A leucine on one helix of the target, a bacterial DUF5659 domain-containing protein, lies near a neighbouring strand, and the binder, a 112-residue nanobody, starts out draped over both. Every structure and every effect on binding described here is computed, and none is measured.

The target sequence is: MEQNNLWRCKDLYLAAFVYSQGKELTKVEREGKTCWFVFANPNALCEELQAAYWANRGQTPPKVFADAIRSLKDLIFAQA

The starting nanobody is: EVQLVESGGGLVQAGGSLRLSCVASGIISDNSAMAWYRQPPGNERDWVATIFKSLKQEADSVKGRFTVSRDNAKNTLYLQMNSLEPEDTATYYCWDYRNKIWGQGTLVTVSS

A model of the two together, with the target as the first chain:
């Protein structure tokens, strides 16, 4: 029962895109110098967003995306 | 310009609980990460907990005992501290990562 469907990535801009699509960021994990953004993924939609992002077909409002980038950058430094 | 004011510190016996508050004097965007840090006497500031939207993370030394939360309607950040230990004695500060500001701190003293 406990198998949560989580999705994580270390690419700031991909994470910002996924975040801008309304996905819930559940935690940030630090492995050495690498910072992983971990999202709740109950419907496995993050994989679709990732595919769209790398295919250069992601769509999100520009200001929402810019704000997401800024927020995730702040969060990277929250534990330094 | 935003200013942060901590309150709720005091003297408490080991095993006890306290709830700290950090009230912002300006608008704090829920897109800003907020954090609690603490500075034990004679030591450097250590990270305690961070909150960003629904994300909440606590340092390993306080995980399970401390819970960070916020009330956006009141521009207030909270730190619920349970099962307090003498090692938790410190001045507790809140931090706003977007505005790069500290509060003045509130002292927590845990006696055995």

Numbering runs sequentially along each chain, with no antibody scheme. The leucine is target L75, in a helical stretch that includes D67, R70, S71, D74, F77 and A78. Nearby are target Y19, the loop residue L25 and the strand residues T26, K27, V28 and R30. The binder's CDR2 covers L75 and the strand, while CDR1 and CDR3 meet the helix. Each design is compared with the running best, initially the starting nanobody.

Could N31V/F52L/Y97L weaken the interaction with the target? Unlikely; predicted binding stays similar, and the starting nanobody is kept. In CDR1, V31 retains the hydrogen bond to target S71, which uses the binder's backbone. In CDR3, L97 covers target D74 and A78 as the tyrosine did. The smaller L52 in CDR2 keeps target S71 and L75 but loses Y19 and L25.

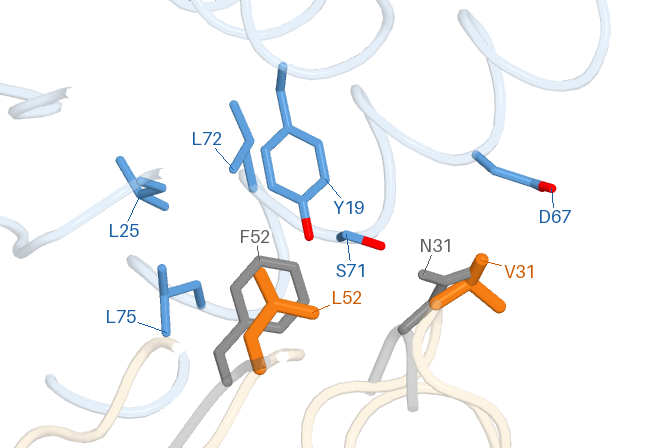
F52L and N31V near target Y19, S71 and L75, with old side chains gray, new ones orange and target residues blue. Here and below, any dashes link polar atoms that lie close in one sampled model; only those that persist from model to model count as bonds in the text.

What does Y97M/R98E do to complex formation? It is predicted to be disfavoured. Binder Y97 lay against target D74 and A78, while R98 hydrogen-bonded to target S71 and sat close to the like-charged R70. Glutamate might seem a natural partner for that arginine, but the design has no reliable pose, so its contacts cannot explain the loss.

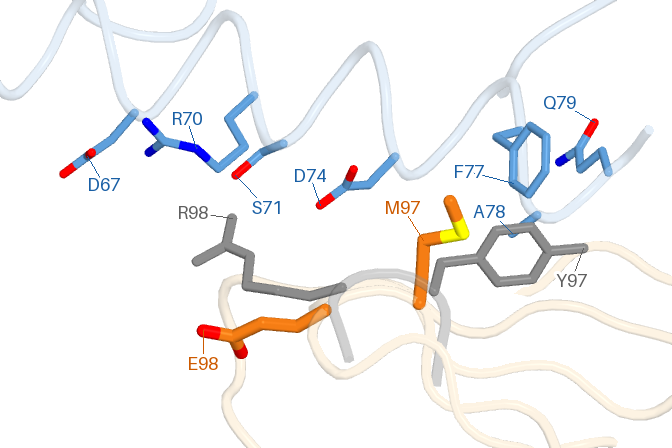
Y97M and R98E beside target R70, D74 and A78.

Does K53D/S54T/L55K raise, lower or preserve binding? It lowers predicted binding sharply, leaving no dependable placement. In the running best, these CDR2 residues touch target Y19, hydrogen-bond to E24, and cover L25, T26, K27 and L75, respectively. A lysine at binder 55 plausibly suits that leucine-lined surface and nearby lysine poorly, though the swaps are not separated.

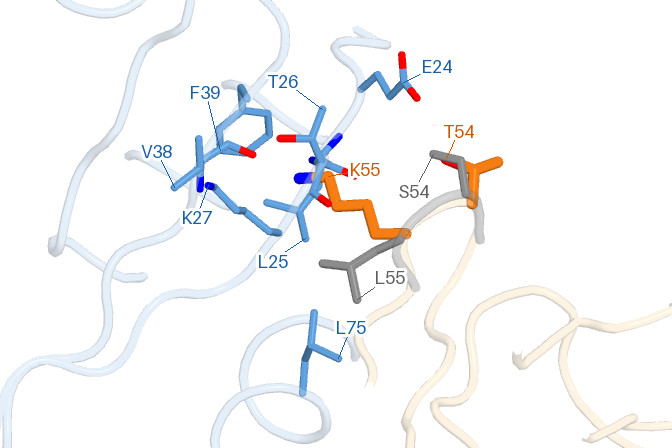
L55K and S54T, laid onto the earlier pose, near target E24, L25, K27 and L75.

Would F52T/K53F/Y97V disrupt binding? Yes, modelled binding is weaker, and the pose is uncertain. Binder F52 spanned target Y19, L25, S71 and L75, with K53 also against Y19 and Y97 over D74 and A78. Short, branched threonine and valine may replace the rings poorly, but any of the swaps could be responsible.

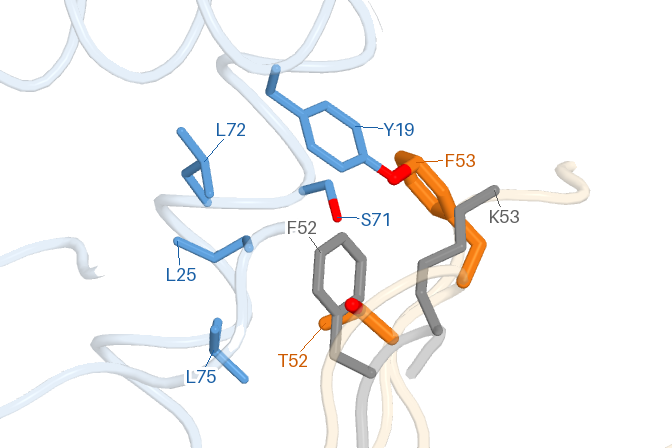
F52T and K53F near target Y19, L25 and L75.

Could Y97P/R98E weaken the interaction? Unlikely; it should strengthen it, and this becomes the running best. Binder P97 keeps target D74 and A78 and adds F77. Binder E98 forms a salt bridge with target R70, although it lies near the acidic D74. Binder Y37 and W95 gain hydrogen bonds to the target backbone, while S54 lets go of target E24. Since R98E fared worse alongside methionine, proline makes the difference between those designs, perhaps by stiffening CDR3 in a shape that fits the helix.

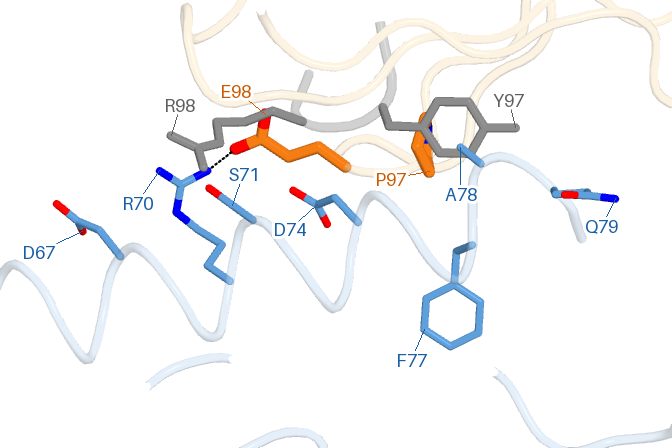
Y97P and R98E beside target R70, D74, F77 and A78.

How does complex formation respond to A33T/A35V? It is predicted to be strongly disfavoured, and no trustworthy pose emerges. These CDR1 alanines rest on target L75 and A78, respectively. Threonine may bring a hydroxyl into a nonpolar spot, or valine may crowd the close approach to target A78.

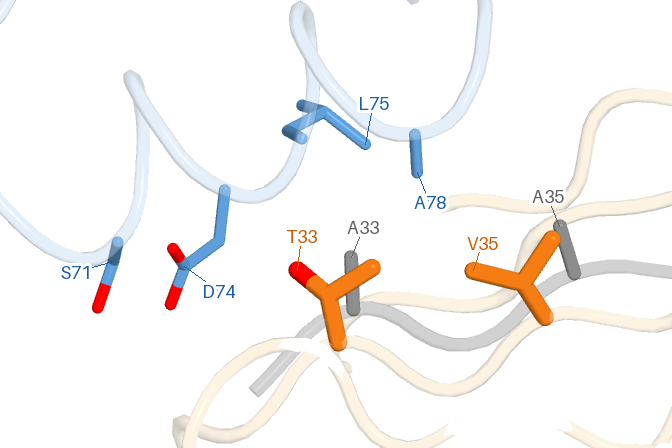
A33T and A35V facing target L75 and A78.

Consider A35S/P97R: does binding rise, fall or hold? In the model it falls steeply, and the binder's position becomes unclear. Binder A35 and P97 both touched target A78, with the proline also on D74 and F77. A hydroxyl and a long charged chain probably suit this largely nonpolar patch badly, and the loop loses proline's rigidity too.

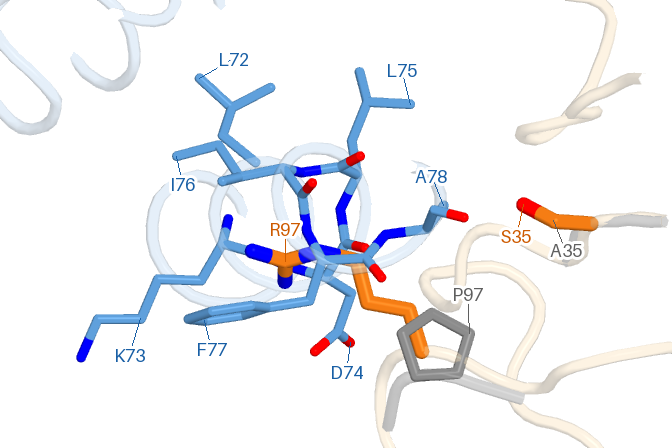
P97R and A35S, laid onto the earlier pose, near target D74, F77 and A78.

Would A33V disrupt binding? No, it enhances predicted binding and is carried forward. Binder A33 touched only target L75, whereas valine also reaches S71 and D74, apparently filling spare room against the helix. The gain comes even though binder E98 loses its salt bridge to target R70. Valine is about the size of threonine, so bulk at 33 is an unlikely explanation for A33T/A35V.

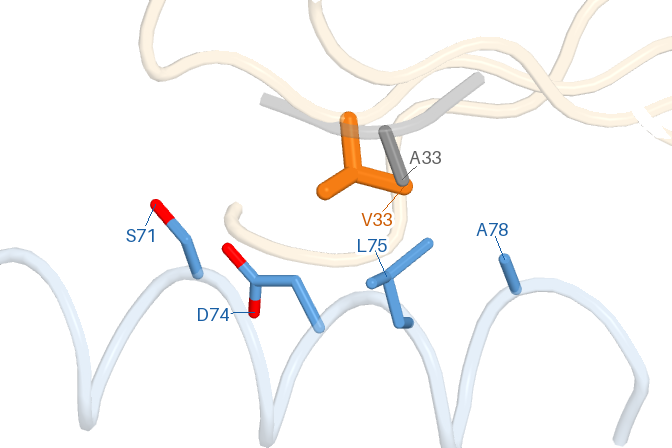
A33V against target S71, D74 and L75.

Could F52Y/L55V weaken the interaction? Yes, it likely weakens it a great deal, and the model settles on no clear pose. Binder F52 lay on target Y19, S71 and L75, and L55 on L25, T26 and L75. One swap adds a polar tip and the other shortens the reach, so either might spoil the packing around target L75.

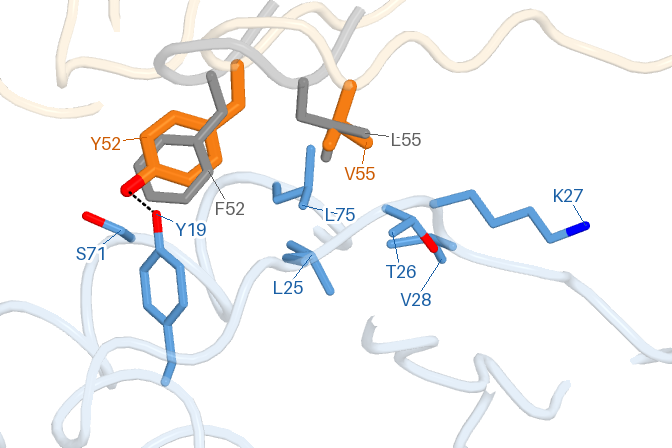
F52Y and L55V near target Y19, L25, T26 and L75.

What is the outcome of F52L alone for complex formation? It is predicted to be disfavoured. The leucine holds target S71 and L75 but falls short of Y19, and hydrogen bonds from binder K53 to target Y19 and from binder Y37 to the backbone of target A80 disappear. The swap was tolerated within N31V/F52L/Y97L, so its cost seems to depend on the surrounding residues.

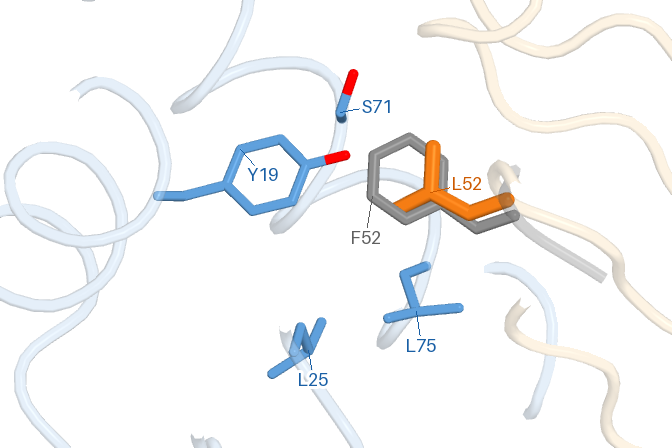
F52L near target Y19, S71 and L75.

Does N31R/E58Y raise, lower or preserve binding? It raises predicted binding, and both swaps join the running best. Binder R31 keeps the backbone hydrogen bond to target S71 and extends to the acidic D67, despite approaching the like-charged R70. Position 58 in CDR2 makes no lasting contact before or after. The arginine offers the more visible explanation, but it is not tested alone.

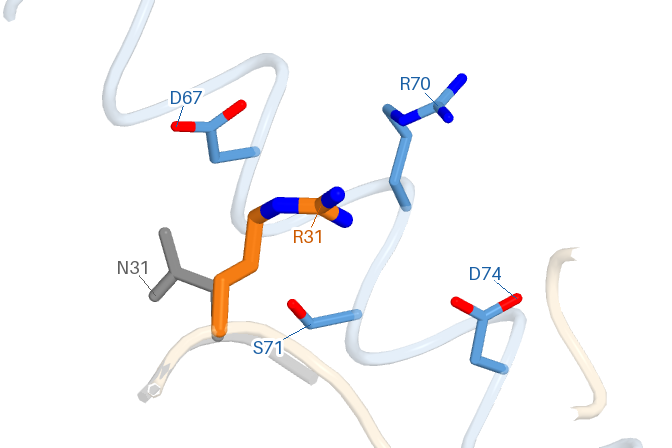
N31R beside target D67, R70 and S71.

Would F52L/L55F/Q57E disrupt binding? No, computed binding improves, making this the running best. Binder F55 keeps leucine's contacts with target L25, T26 and L75 and adds K27 and V28. Binder E57 trades glutamine's contact with target K27 and hydrogen bond to the V28 backbone for a salt bridge to R30, and binder R31 now pairs with target D67. Binder L52 touches only target S71. As F52L alone was harmful, its companions appear to compensate, perhaps because the ring at 55 covers more of the strand.

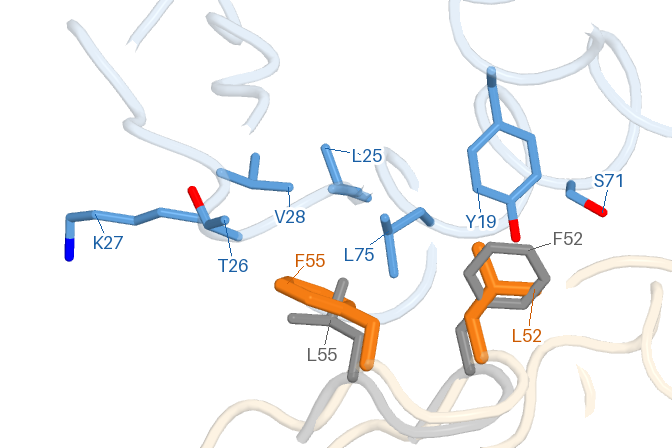
L55F and F52L near target L25, K27, V28, S71 and L75.

Could V33G/F55D weaken the interaction? Yes, it probably weakens it severely, with no credible pose remaining. Binder V33 and F55 both contacted target L75, one along the helix and one from the strand side. Glycine removes a side chain, and aspartate puts a short, charged group where a broad ring lay, which would be expected to strip away nonpolar packing.

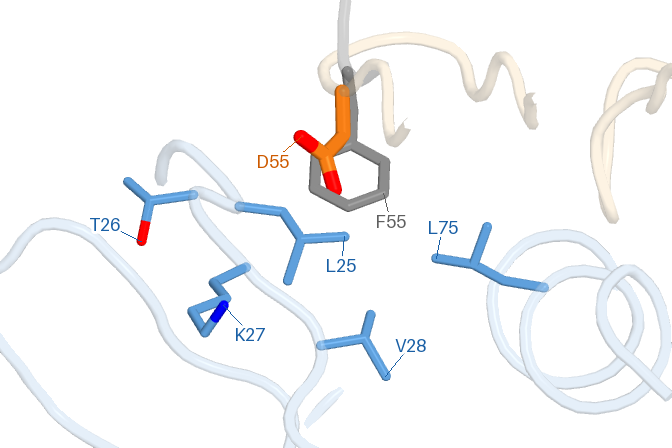
F55D, laid onto the earlier pose, near target L25, K27, V28 and L75.

What does L52Y mean for complex formation? It is predicted to be strongly disfavoured. The tyrosine touches target Y19 and L75 as well as S71, more than leucine did, so the contacts do not explain the result. A poorly accommodated hydroxyl is one possibility, consistent with F52Y/L55V, and crowding beside binder F55 is another.

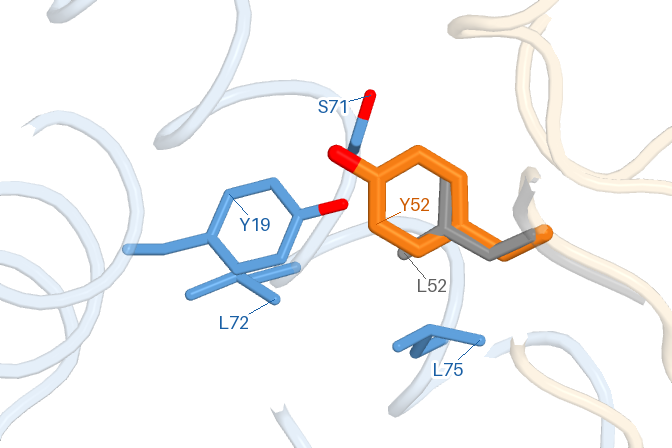
L52Y among target Y19, S71, L72 and L75.

Consider T50E/E57I: is binding raised, lowered or preserved? Predicted binding is much lower, and the pose is unresolved. Binder T50 in CDR2 rested on target A78, where a glutamate would probably bury an unpaired charge. Isoleucine at 57, meanwhile, cannot form the salt bridge to target R30. Either swap could account for the drop.

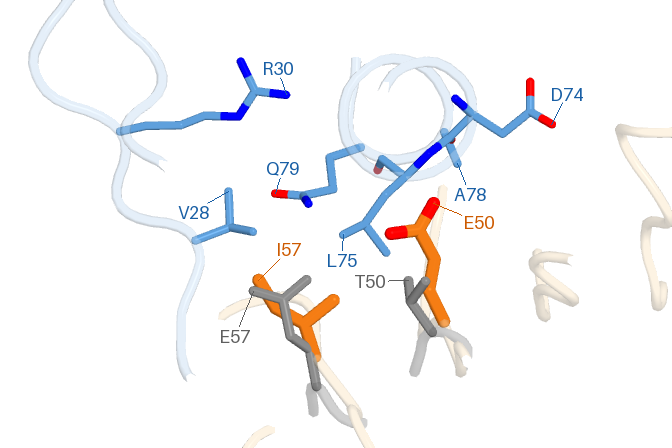
T50E and E57I near target R30, L75 and A78.

Would R31H/F55Y/E57Y disrupt binding? Yes, predicted binding is badly disrupted. Binder H31 still touches target D67, but without the salt bridge. Binder Y55 gains a hydrogen bond to the backbone of target V28 and loses L25, while Y57 leaves target R30 for L75 and Q79. Binder P97 also slips off target F77 and A78. The new contacts seem not to repay the lost charge pairs and packing.

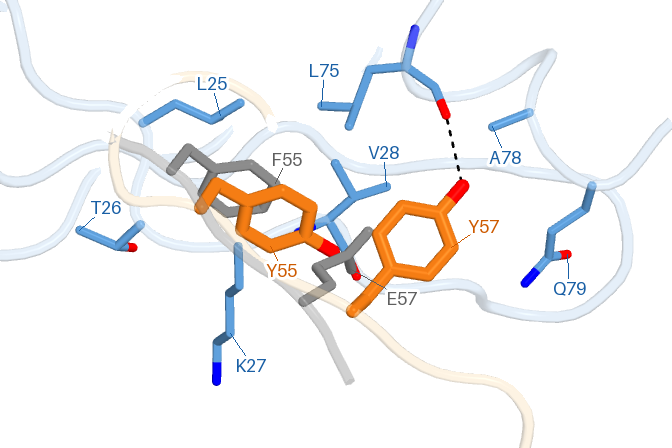
F55Y and E57Y near target L25, V28, L75 and Q79.

Could F55V weaken the interaction? Yes, it likely weakens it greatly. Valine still touches target L25, T26, K27 and L75 but misses V28, and binder R31 shifts from target D67 to Y19, losing its salt bridge. This lone swap suggests that valine is too short to fill the space between strand and helix, with effects reaching CDR1.

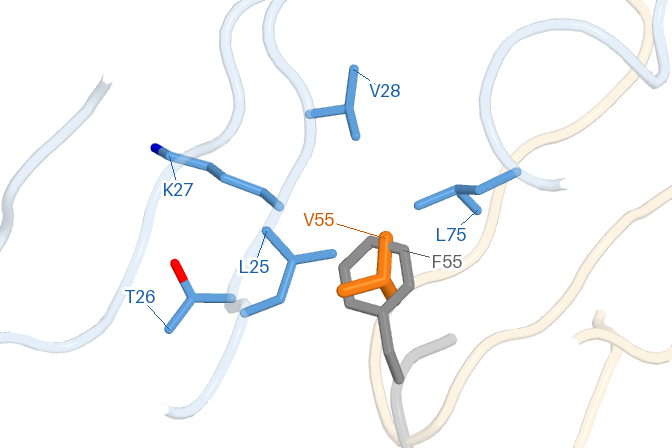
F55V near target L25, K27, V28 and L75.

How does E98R affect complex formation? It is predicted to leave it about unchanged, so glutamate stays. Binder E98 pairs with target R70 while lying near the like-charged D74. Arginine reverses this, pairing with D74 while lying near R70. Either charge meets both attraction and repulsion, which may explain the tie.

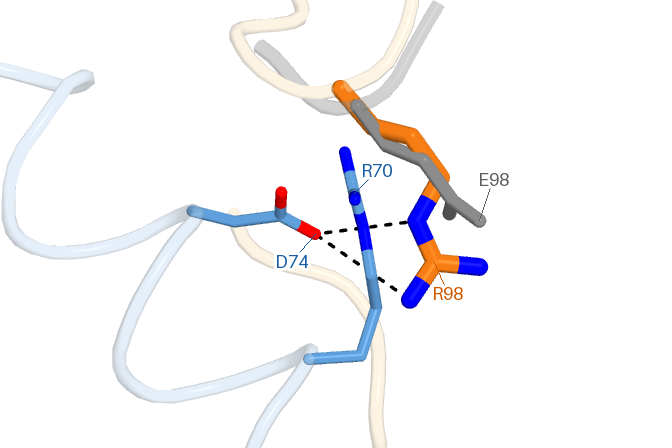
E98R beside target R70 and D74.

The best design overall carries N31R/A33V/F52L/L55F/Q57E/E58Y/Y97P/R98E. It has a confidently modelled interface and is predicted to bind far better than the starting nanobody.

Its sequence is: EVQLVESGGGLVQAGGSLRLSCVASGIISDRSVMAWYRQPPGNERDWVATILKSFKEYADSVKGRFTVSRDNAKNTLYLQMNSLEPEDTATYYCWDPENKIWGQGTLVTVSS

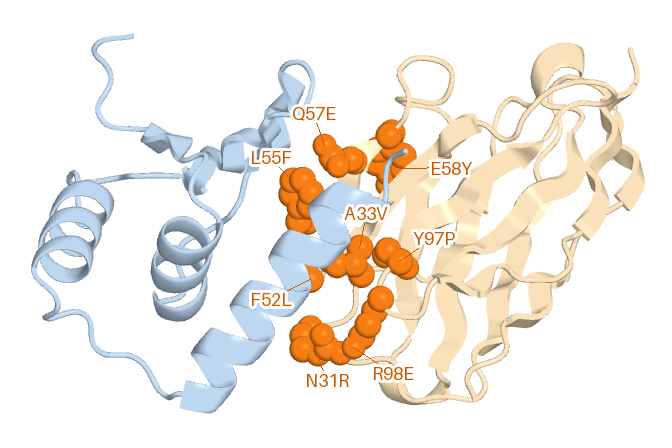
The final complex, with the target pale blue, the binder pale orange and side chains that differ from the start shown as orange spheres.

For this target, the predictions favour nonpolar packing around L75 and A78, with charge pairs at the edges. On the binder, that means valine at 33 against the helix, phenylalanine at 55 across the strand and L75, and proline at 97 against F77 and A78. Position 52 takes phenylalanine, or leucine when accompanied by F55 and E57. Arginine at 31 facing target D67 and glutamate at 57 facing target R30 both appear in improved designs, though neither is isolated, and either glutamate or arginine serves at 98. Binder Y37 and W95 add hydrogen bonds to the target backbone.

The clearest predicted things to avoid are tyrosine at 52 and valine at 55. Combined swaps also argue against charges at 50, 55 or 97, glycine at 33, and replacing the alanine at 35.